Biochemist: The target is a DUF1311 domain-containing protein from Legionella, possibly just one domain of it.

Target sequence: MINMKLKATLIACLSVLTLSSYANSSENKEVILQQCHDLASTVASLVSSQAKKTCAEKLVIASLHIDTAADWIVEDVHSAAKQELDNAIYSLQYAELNSCNRYIQISHSKLEAQRIKSLL

Starting binder, a 69-residue minibinder: EREERRRTREQLAFIRIFRRIMRRRYKRFKELMSASSGSGGVSEEDALRMFDMSMLMRMRKEFREKRLN

Computed backbone of the complex, before any changes:
Amino acid sequence: MINMKLKATLIACLSVLTLSSYANSSENKEVILQQCHDLASTVASLVSSQAKKTCAEKLVIASLHIDTAADWIVEDVHSAAKQELDNAIYSLQYAELNSCNRYIQISHSKLEAQRIKSLL
Amino acid sequence: EREERRRTREQLAFIRIFRRIMRRRYKRFKELMSASSGSGGVSEEDALRMFDMSMLMRMRKEFREKRLN
Repeated sequence: MINMKLKATLIACLSVLTLSSYANSSENKEVILQQCHDLASTVASLVSSQAKKTCAEKLVIASLHIDTAADWIVEDVHSAAKQELDNAIYSLQYAELNSCNRYIQISHSKLEAQRIKSLL
Repeated sequence: EREERRRTREQLAFIRIFRRIMRRRYKRFKELMSASSGSGGVSEEDALRMFDMSMLMRMRKEFREKRLN
């Protein structure tokens, strides 16, 4: 008797929490997608100021991984999106540590990729 | 047999998503190579190499998780 009433109460509470989480997740997805697009565009904009070929390569690769992460987020495949952001972070860290032009913006972009990953 | 057909349809659907994402990534890569003015451009071969292993492992993991659900 008491167990049945407690189970019904718990189910109702969990349903309310689930709805709130779902609504927040939907808003976060659209915000995260915009942040990915903005970050990929910012990283791509740094390529033209690079004198070293390896710096340009790492920034193109990073921008590509960030755009691809957004594609995975659209499909709700967060594990693949996180891997793409990790690959972007590795490329940006290389650029950060290897005397690439615009290193402050590169460093900021790396931190932004880490922050976006933490939201997944 | 009905379960086998369902799993096959799910696998085919996921492969289509994967191929669509791969095509978009390749198109975006070509756009970025054009913008980088050639002399400092990115090797297509290197970009594809970095892509292949990571994405294949993710596709296999997602297939396993989807099949268990």

Where does it sit?

Structural biologist: On a mostly helical surface, running from the target's nonpolar Val60, Ile61 and Leu64 to Trp72, with acidic Asp67, Asp71, Glu75 and Glu84 alongside. All structures and outcomes here are computed predictions, not assay measurements.

Biochemist: Is leucine in place of the binder's Arg25 favourable for binding?

Structural biologist: No, it is predicted to be unfavourable, so we keep the parent sequence, our best so far. Arg25, in the first helix, lies against the target's Leu64 and Thr68 and forms a salt bridge with Glu84. Leucine gives no reliable pose, perhaps because it lacks arginine's reach and charge.

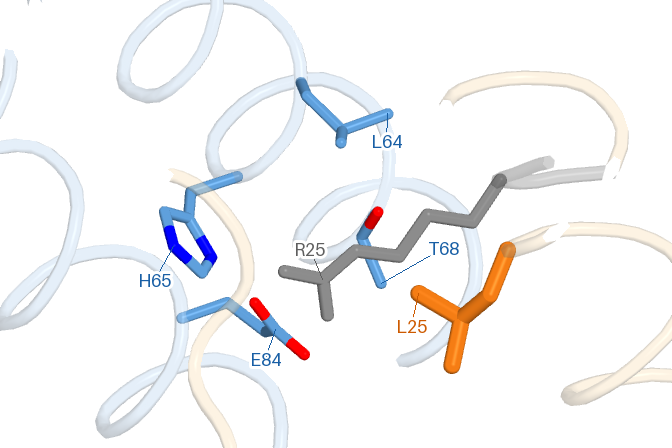
Leucine in place of Arg25, overlaid on the parent's pose near target Leu64, Thr68 and Glu84, with the old side chain gray, the new orange and the target's residues blue. The close-ups each come from a single predicted structure, whose polar contacts are dashed; some don't hold up in repeat predictions, and the text doesn't count them.

Biochemist: Is it true that tyrosine in place of the binder's Ser36 weakens binding?

Structural biologist: No, predicted binding is stronger, and this becomes the parent sequence. Serine, late in the first helix, only grazes the target's Val47. Tyrosine rests against Val47 and Ala56 and hydrogen-bonds to the Gln50 backbone, apparently filling space serine leaves empty. The binder's Met33 also gains contact with the target's Val60.

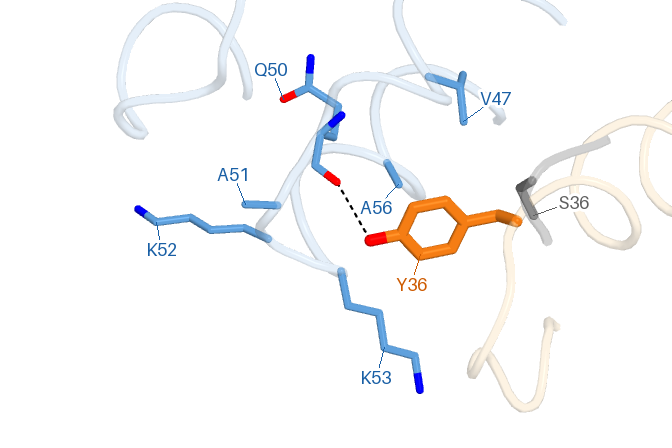
Tyrosine in place of Ser36, with target Val47, Gln50 and Ala56.

Biochemist: Would valine in place of the binder's Ala47 make a stronger or weaker candidate?

Structural biologist: Stronger, the prediction suggests, and we keep it. Alanine, in the second helix, has no lasting contact, whereas the larger valine reaches the target's Glu57. The pose also shifts: the binder's Tyr36 leaves the target's Ala56 to the binder's Val42, and gains the target's Ser48 and Ala44 backbone. The benefit may partly reflect that resettling.

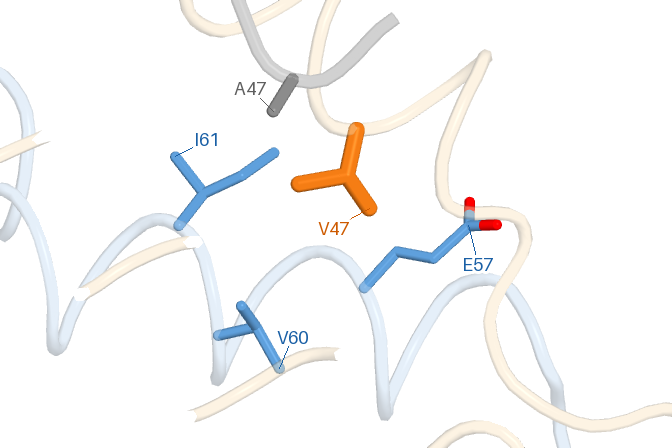
Valine in place of Ala47, with the old binder overlaid on the new pose, near target Glu57, Val60 and Ile61.

Biochemist: With phenylalanine in place of its Leu32, is the binder stronger or weaker?

Structural biologist: Much weaker, as modelled, so leucine stays. It sits in the first helix against the target's Val60 and Leu64. Phenylalanine is also hydrophobic, but yields no dependable pose, suggesting that a rigid ring fits poorly here.

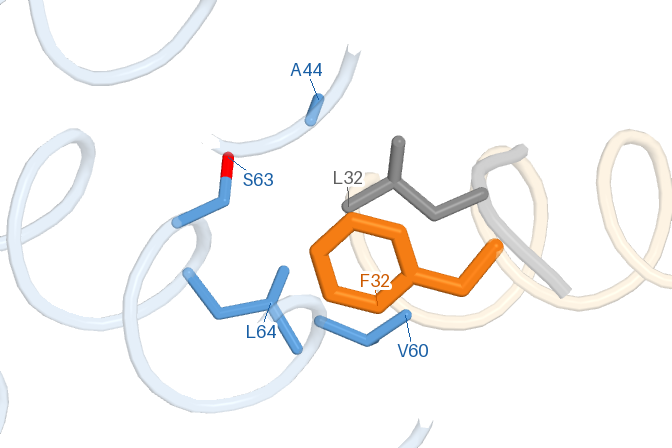
Phenylalanine in place of Leu32, overlaid on the parent's pose near target Val60, Ser63 and Leu64.

Biochemist: Is leucine in place of the binder's Arg58 a favourable mutation?

Structural biologist: Yes, it is predicted to be favourable and is carried forward. This second-helix arginine touches the target's Gln83 and forms a salt bridge with Glu84. Leucine gives up the bridge but touches both residues and adds Trp72 and Ala80, so nonpolar packing seems worth more here. The binder's Met55 also gains the target's Thr68 and Glu84, although the binder's Arg25 loses a hydrogen bond to that threonine.

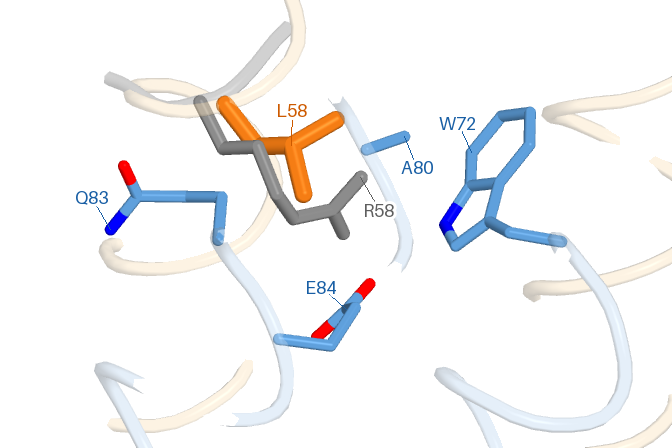
Leucine in place of Arg58, with target Trp72, Ala80, Gln83 and Glu84.

Biochemist: A colleague expects poorer binding with methionine in place of the binder's Arg28, together with phenylalanine in place of Leu32. Is that so?

Structural biologist: Yes, predicted binding is far poorer, and we keep neither. Both original residues touch the target's Leu64, and the arginine pairs with its Asp67, which methionine cannot do. No credible pose emerges. Phenylalanine alone already has that effect, so methionine's share is unknown.

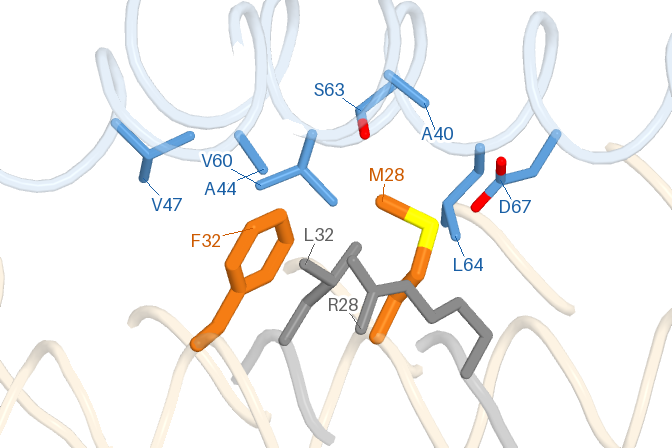
Methionine in place of Arg28 and phenylalanine in place of Leu32, with target Val60, Leu64 and Asp67.

Biochemist: Would aspartate in place of the binder's Lys61 give a stronger or weaker candidate?

Structural biologist: A much weaker one, by the prediction, so lysine stays. From the second helix, it hydrogen-bonds to the target's Gln83. Aspartate, shorter and oppositely charged, holds no contact. The pose moves, and the binder's Met55 and Leu58 lose packing on the target's Thr68, Trp72 and Ala80, which probably adds to the cost.

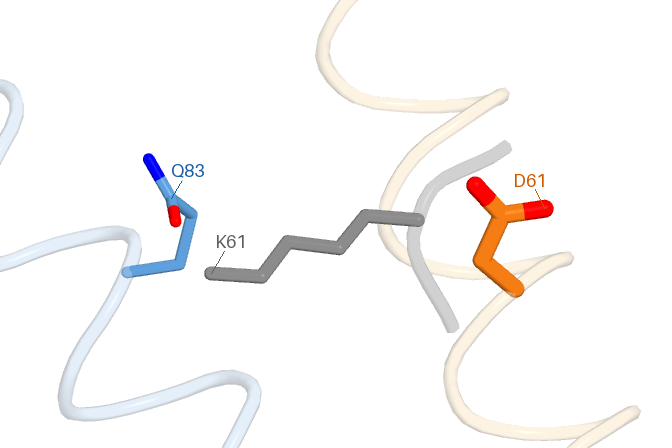
Aspartate in place of Lys61, with target Gln83.

Biochemist: Is the binder stronger or weaker with glutamine in place of its Arg25?

Structural biologist: Far weaker in the prediction, and the parent sequence stands. Here the arginine lies against the target's Asp67 and Thr68, forming salt bridges with Asp67 and Asp71. Glutamine is polar but shorter and neutral, and no convincing pose results. As with leucine, reach or charge may be what is missing.

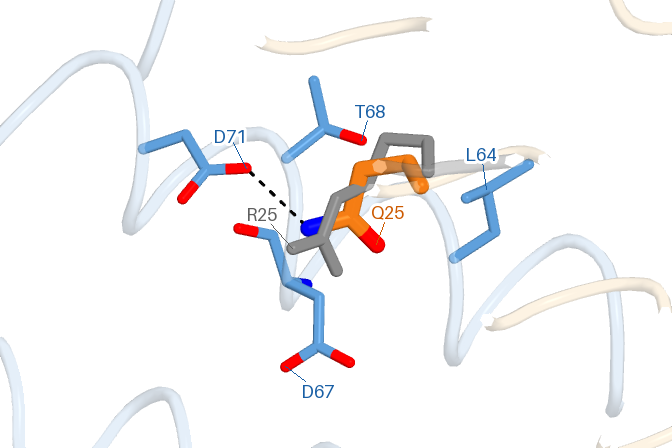
Glutamine in place of Arg25, with target Asp67, Thr68 and Asp71.

Biochemist: Is asparagine in place of the binder's Gly40, along with glutamine in place of Glu62, favourable?

Structural biologist: Yes, the pair is predicted to help, and both are retained. The loop glycine only brushes the target, while asparagine hydrogen-bonds to its Gln50 backbone and touches Ala56. In the second helix, glutamate already engages the target's Ser79 and Ala80. Glutamine, whose amide can both donate and accept hydrogen bonds, keeps those partners and adds Gln83. The binder's Ser54 also gains a hydrogen bond to the target's His65, while its Lys61 swaps a hydrogen bond for packing. Neither mutation can be credited alone.

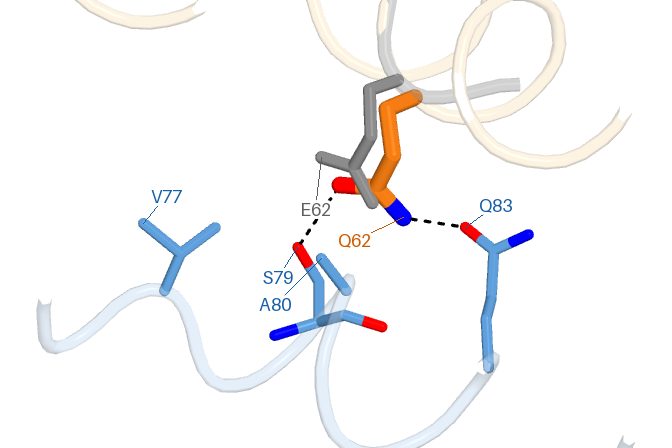
Glutamine in place of Glu62, with target Ser79, Ala80 and Gln83.

Biochemist: Is it true that leucine in place of the binder's Ile21 binds more poorly?

Structural biologist: Yes, far more poorly, as computed, so isoleucine remains. It sits in the first helix against the target's Asp71 and Trp72. Leucine is the same size but branches farther from the backbone, and gives no trustworthy pose. Exact shape seems to matter.

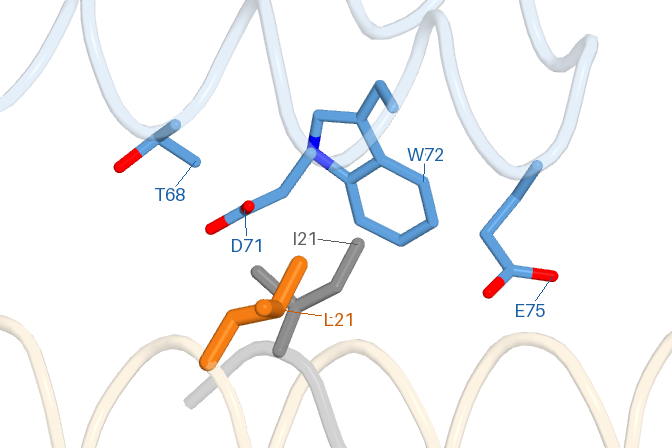
Leucine in place of Ile21, with target Asp71 and Trp72.

Biochemist: Would methionine in place of the binder's Tyr36 be a stronger or weaker candidate?

Structural biologist: Neither; it is predicted to be about equivalent, and we stay with tyrosine. Methionine loses the hydrogen bond to the target's Ala44 backbone and the contact with Ser48, but keeps Val47 and adds Val60. Given the gain over serine, filling this space may count for more than any particular hydrogen bond.

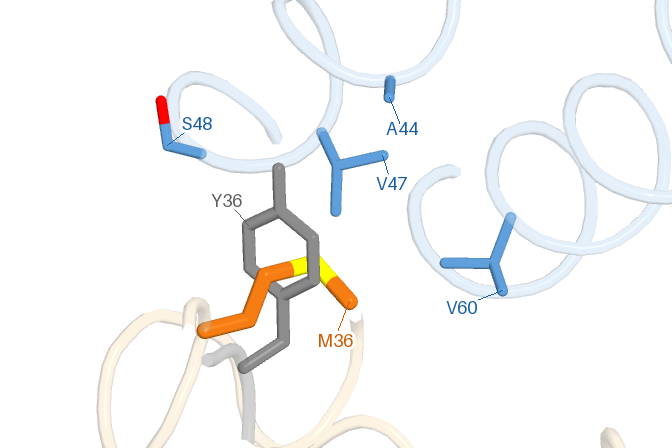
Methionine in place of Tyr36, with target Ala44, Val47, Ser48 and Val60.

Biochemist: Is the binder stronger or weaker with asparagine in place of its Met55?

Structural biologist: Weaker, as modelled, so methionine stays. It extends from the second helix to the target's Thr68 and Glu84, which the shorter, polar asparagine seems unable to reach. The binder's Arg25 also loses its salt bridges to the target's Asp67 and Asp71.

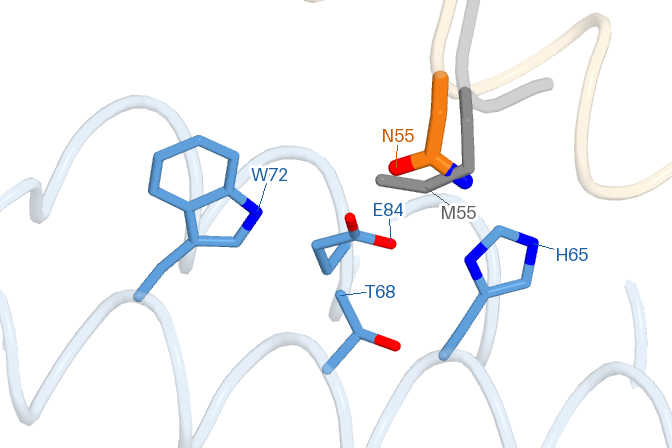
Asparagine in place of Met55, with target Thr68, Trp72 and Glu84.

Biochemist: Is tyrosine in place of the binder's Leu32 favourable?

Structural biologist: No, it is predicted to be unfavourable, and we keep leucine. Tyrosine retains the contact with the target's Leu64 and adds hydrogen bonds to Ser63 and Asp67. Neighbouring contacts rearrange, however: the binder's Arg28 gains a bridge to the target's Asp71, while the binder's Arg25 and Ile17 lose the target's Asp67 and Trp72, respectively. As with phenylalanine, a ring seems awkward here.

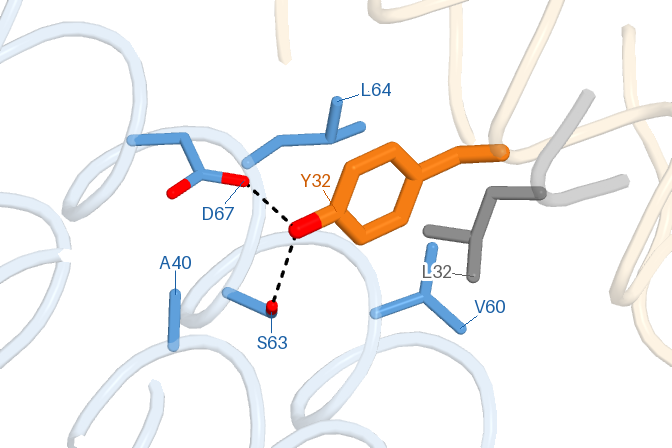
Tyrosine in place of Leu32, with target Ser63, Leu64 and Asp67.

Biochemist: My colleague thinks leucine in place of the binder's Phe51 weakens binding. Does it?

Structural biologist: No, predicted binding is stronger, and this becomes the parent sequence. Phenylalanine, in the second helix, touches the target's Leu64 and His65, and leucine keeps only Leu64. The binder's Arg25 loses both aspartate bridges too. The contacts do not explain the gain.

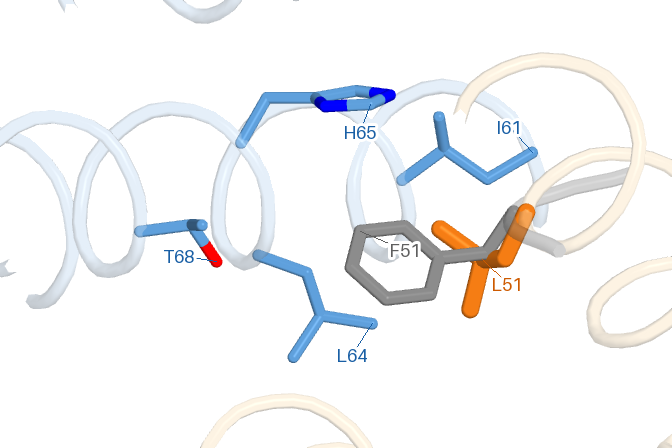
Leucine in place of Phe51, with target Ile61, Leu64 and His65.

Biochemist: In this parent sequence, would glutamine in place of Arg25 make a stronger or weaker candidate?

Structural biologist: Much weaker, the prediction says, so arginine stays. It now touches only the target's Thr68, and glutamine keeps that contact and adds a hydrogen bond. Farther off, the binder's Met33, Asn40 and Asp46 lose contacts with the target's Val60, Gln50 and Lys53. Arginine's own salt bridges therefore cannot fully explain its value; it may help seat the whole binder.

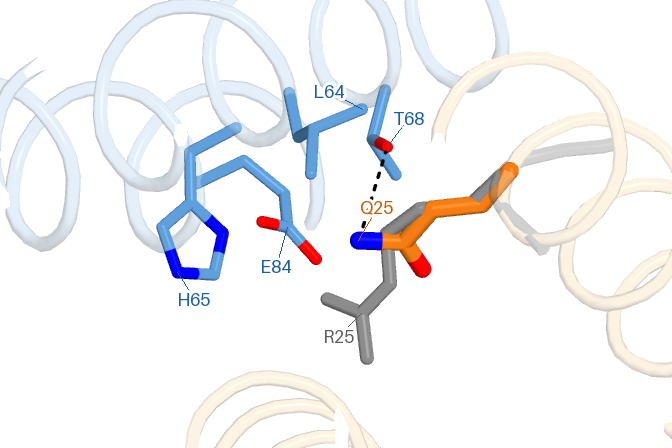
Glutamine in place of Arg25, with target Leu64, Thr68 and Glu84.

Biochemist: Is the binder stronger or weaker with lysine in place of its Glu45?

Structural biologist: Neither; predicted binding is about on par, and glutamate stays. Neither side chain holds a target contact from this second-helix position, which probably explains why reversing the charge matters so little.

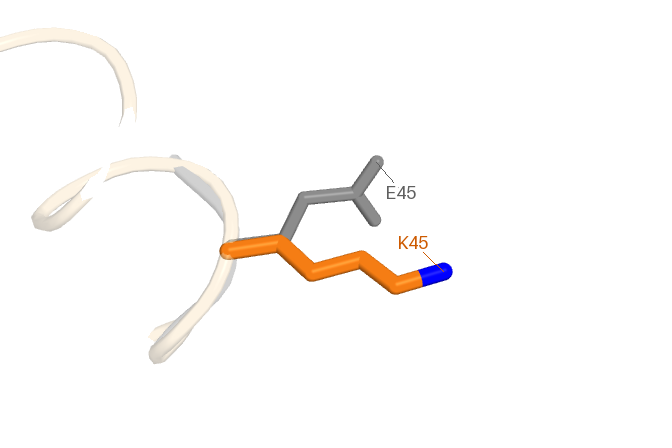
Lysine in place of Glu45, with no target residue close enough to be drawn.

Biochemist: Which design comes out best overall?

Structural biologist: The one carrying Tyr36, Asn40, Val47, Leu51, Leu58 and Gln62. It is predicted to bind far better than the start, with a confidently modelled interface.

Final binder: EREERRRTREQLAFIRIFRRIMRRRYKRFKELMSAYSGSNGVSEEDVLRMLDMSMLMLMRKQFREKRLN

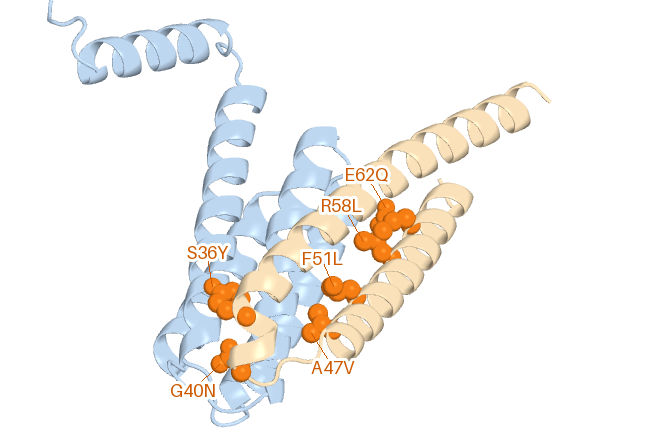
The final complex, with the target pale blue, the binder pale orange and side chains that differ from the start as orange spheres.

Biochemist: What does this target want from a binder?

Structural biologist: The predictions favour closely fitted nonpolar side chains bordered by positive charges. The binder's Phe14, Ile17, Phe18 and Ile21 gather around the target's Trp72, while its Phe29, Leu32, Met33, Val47, Met50 and Leu51 cover the target's Val60, Ile61 and Leu64. Binder arginines 20, 24 and 28 pair with the target's Glu75, Asp71 and Asp67, though none is tested alone.

On the binder, they also favour arginine at 25, tyrosine or methionine at 36, methionine at 55, leucine at 58 and lysine at 61, with amides at 40 and 62 supported only as a pair. They count against aromatic rings at 32, leucine at 21, leucine or glutamine at 25, asparagine at 55 and aspartate at 61. Extra hydrogen bonds do not improve predicted binding by themselves; the surrounding fit appears to matter more.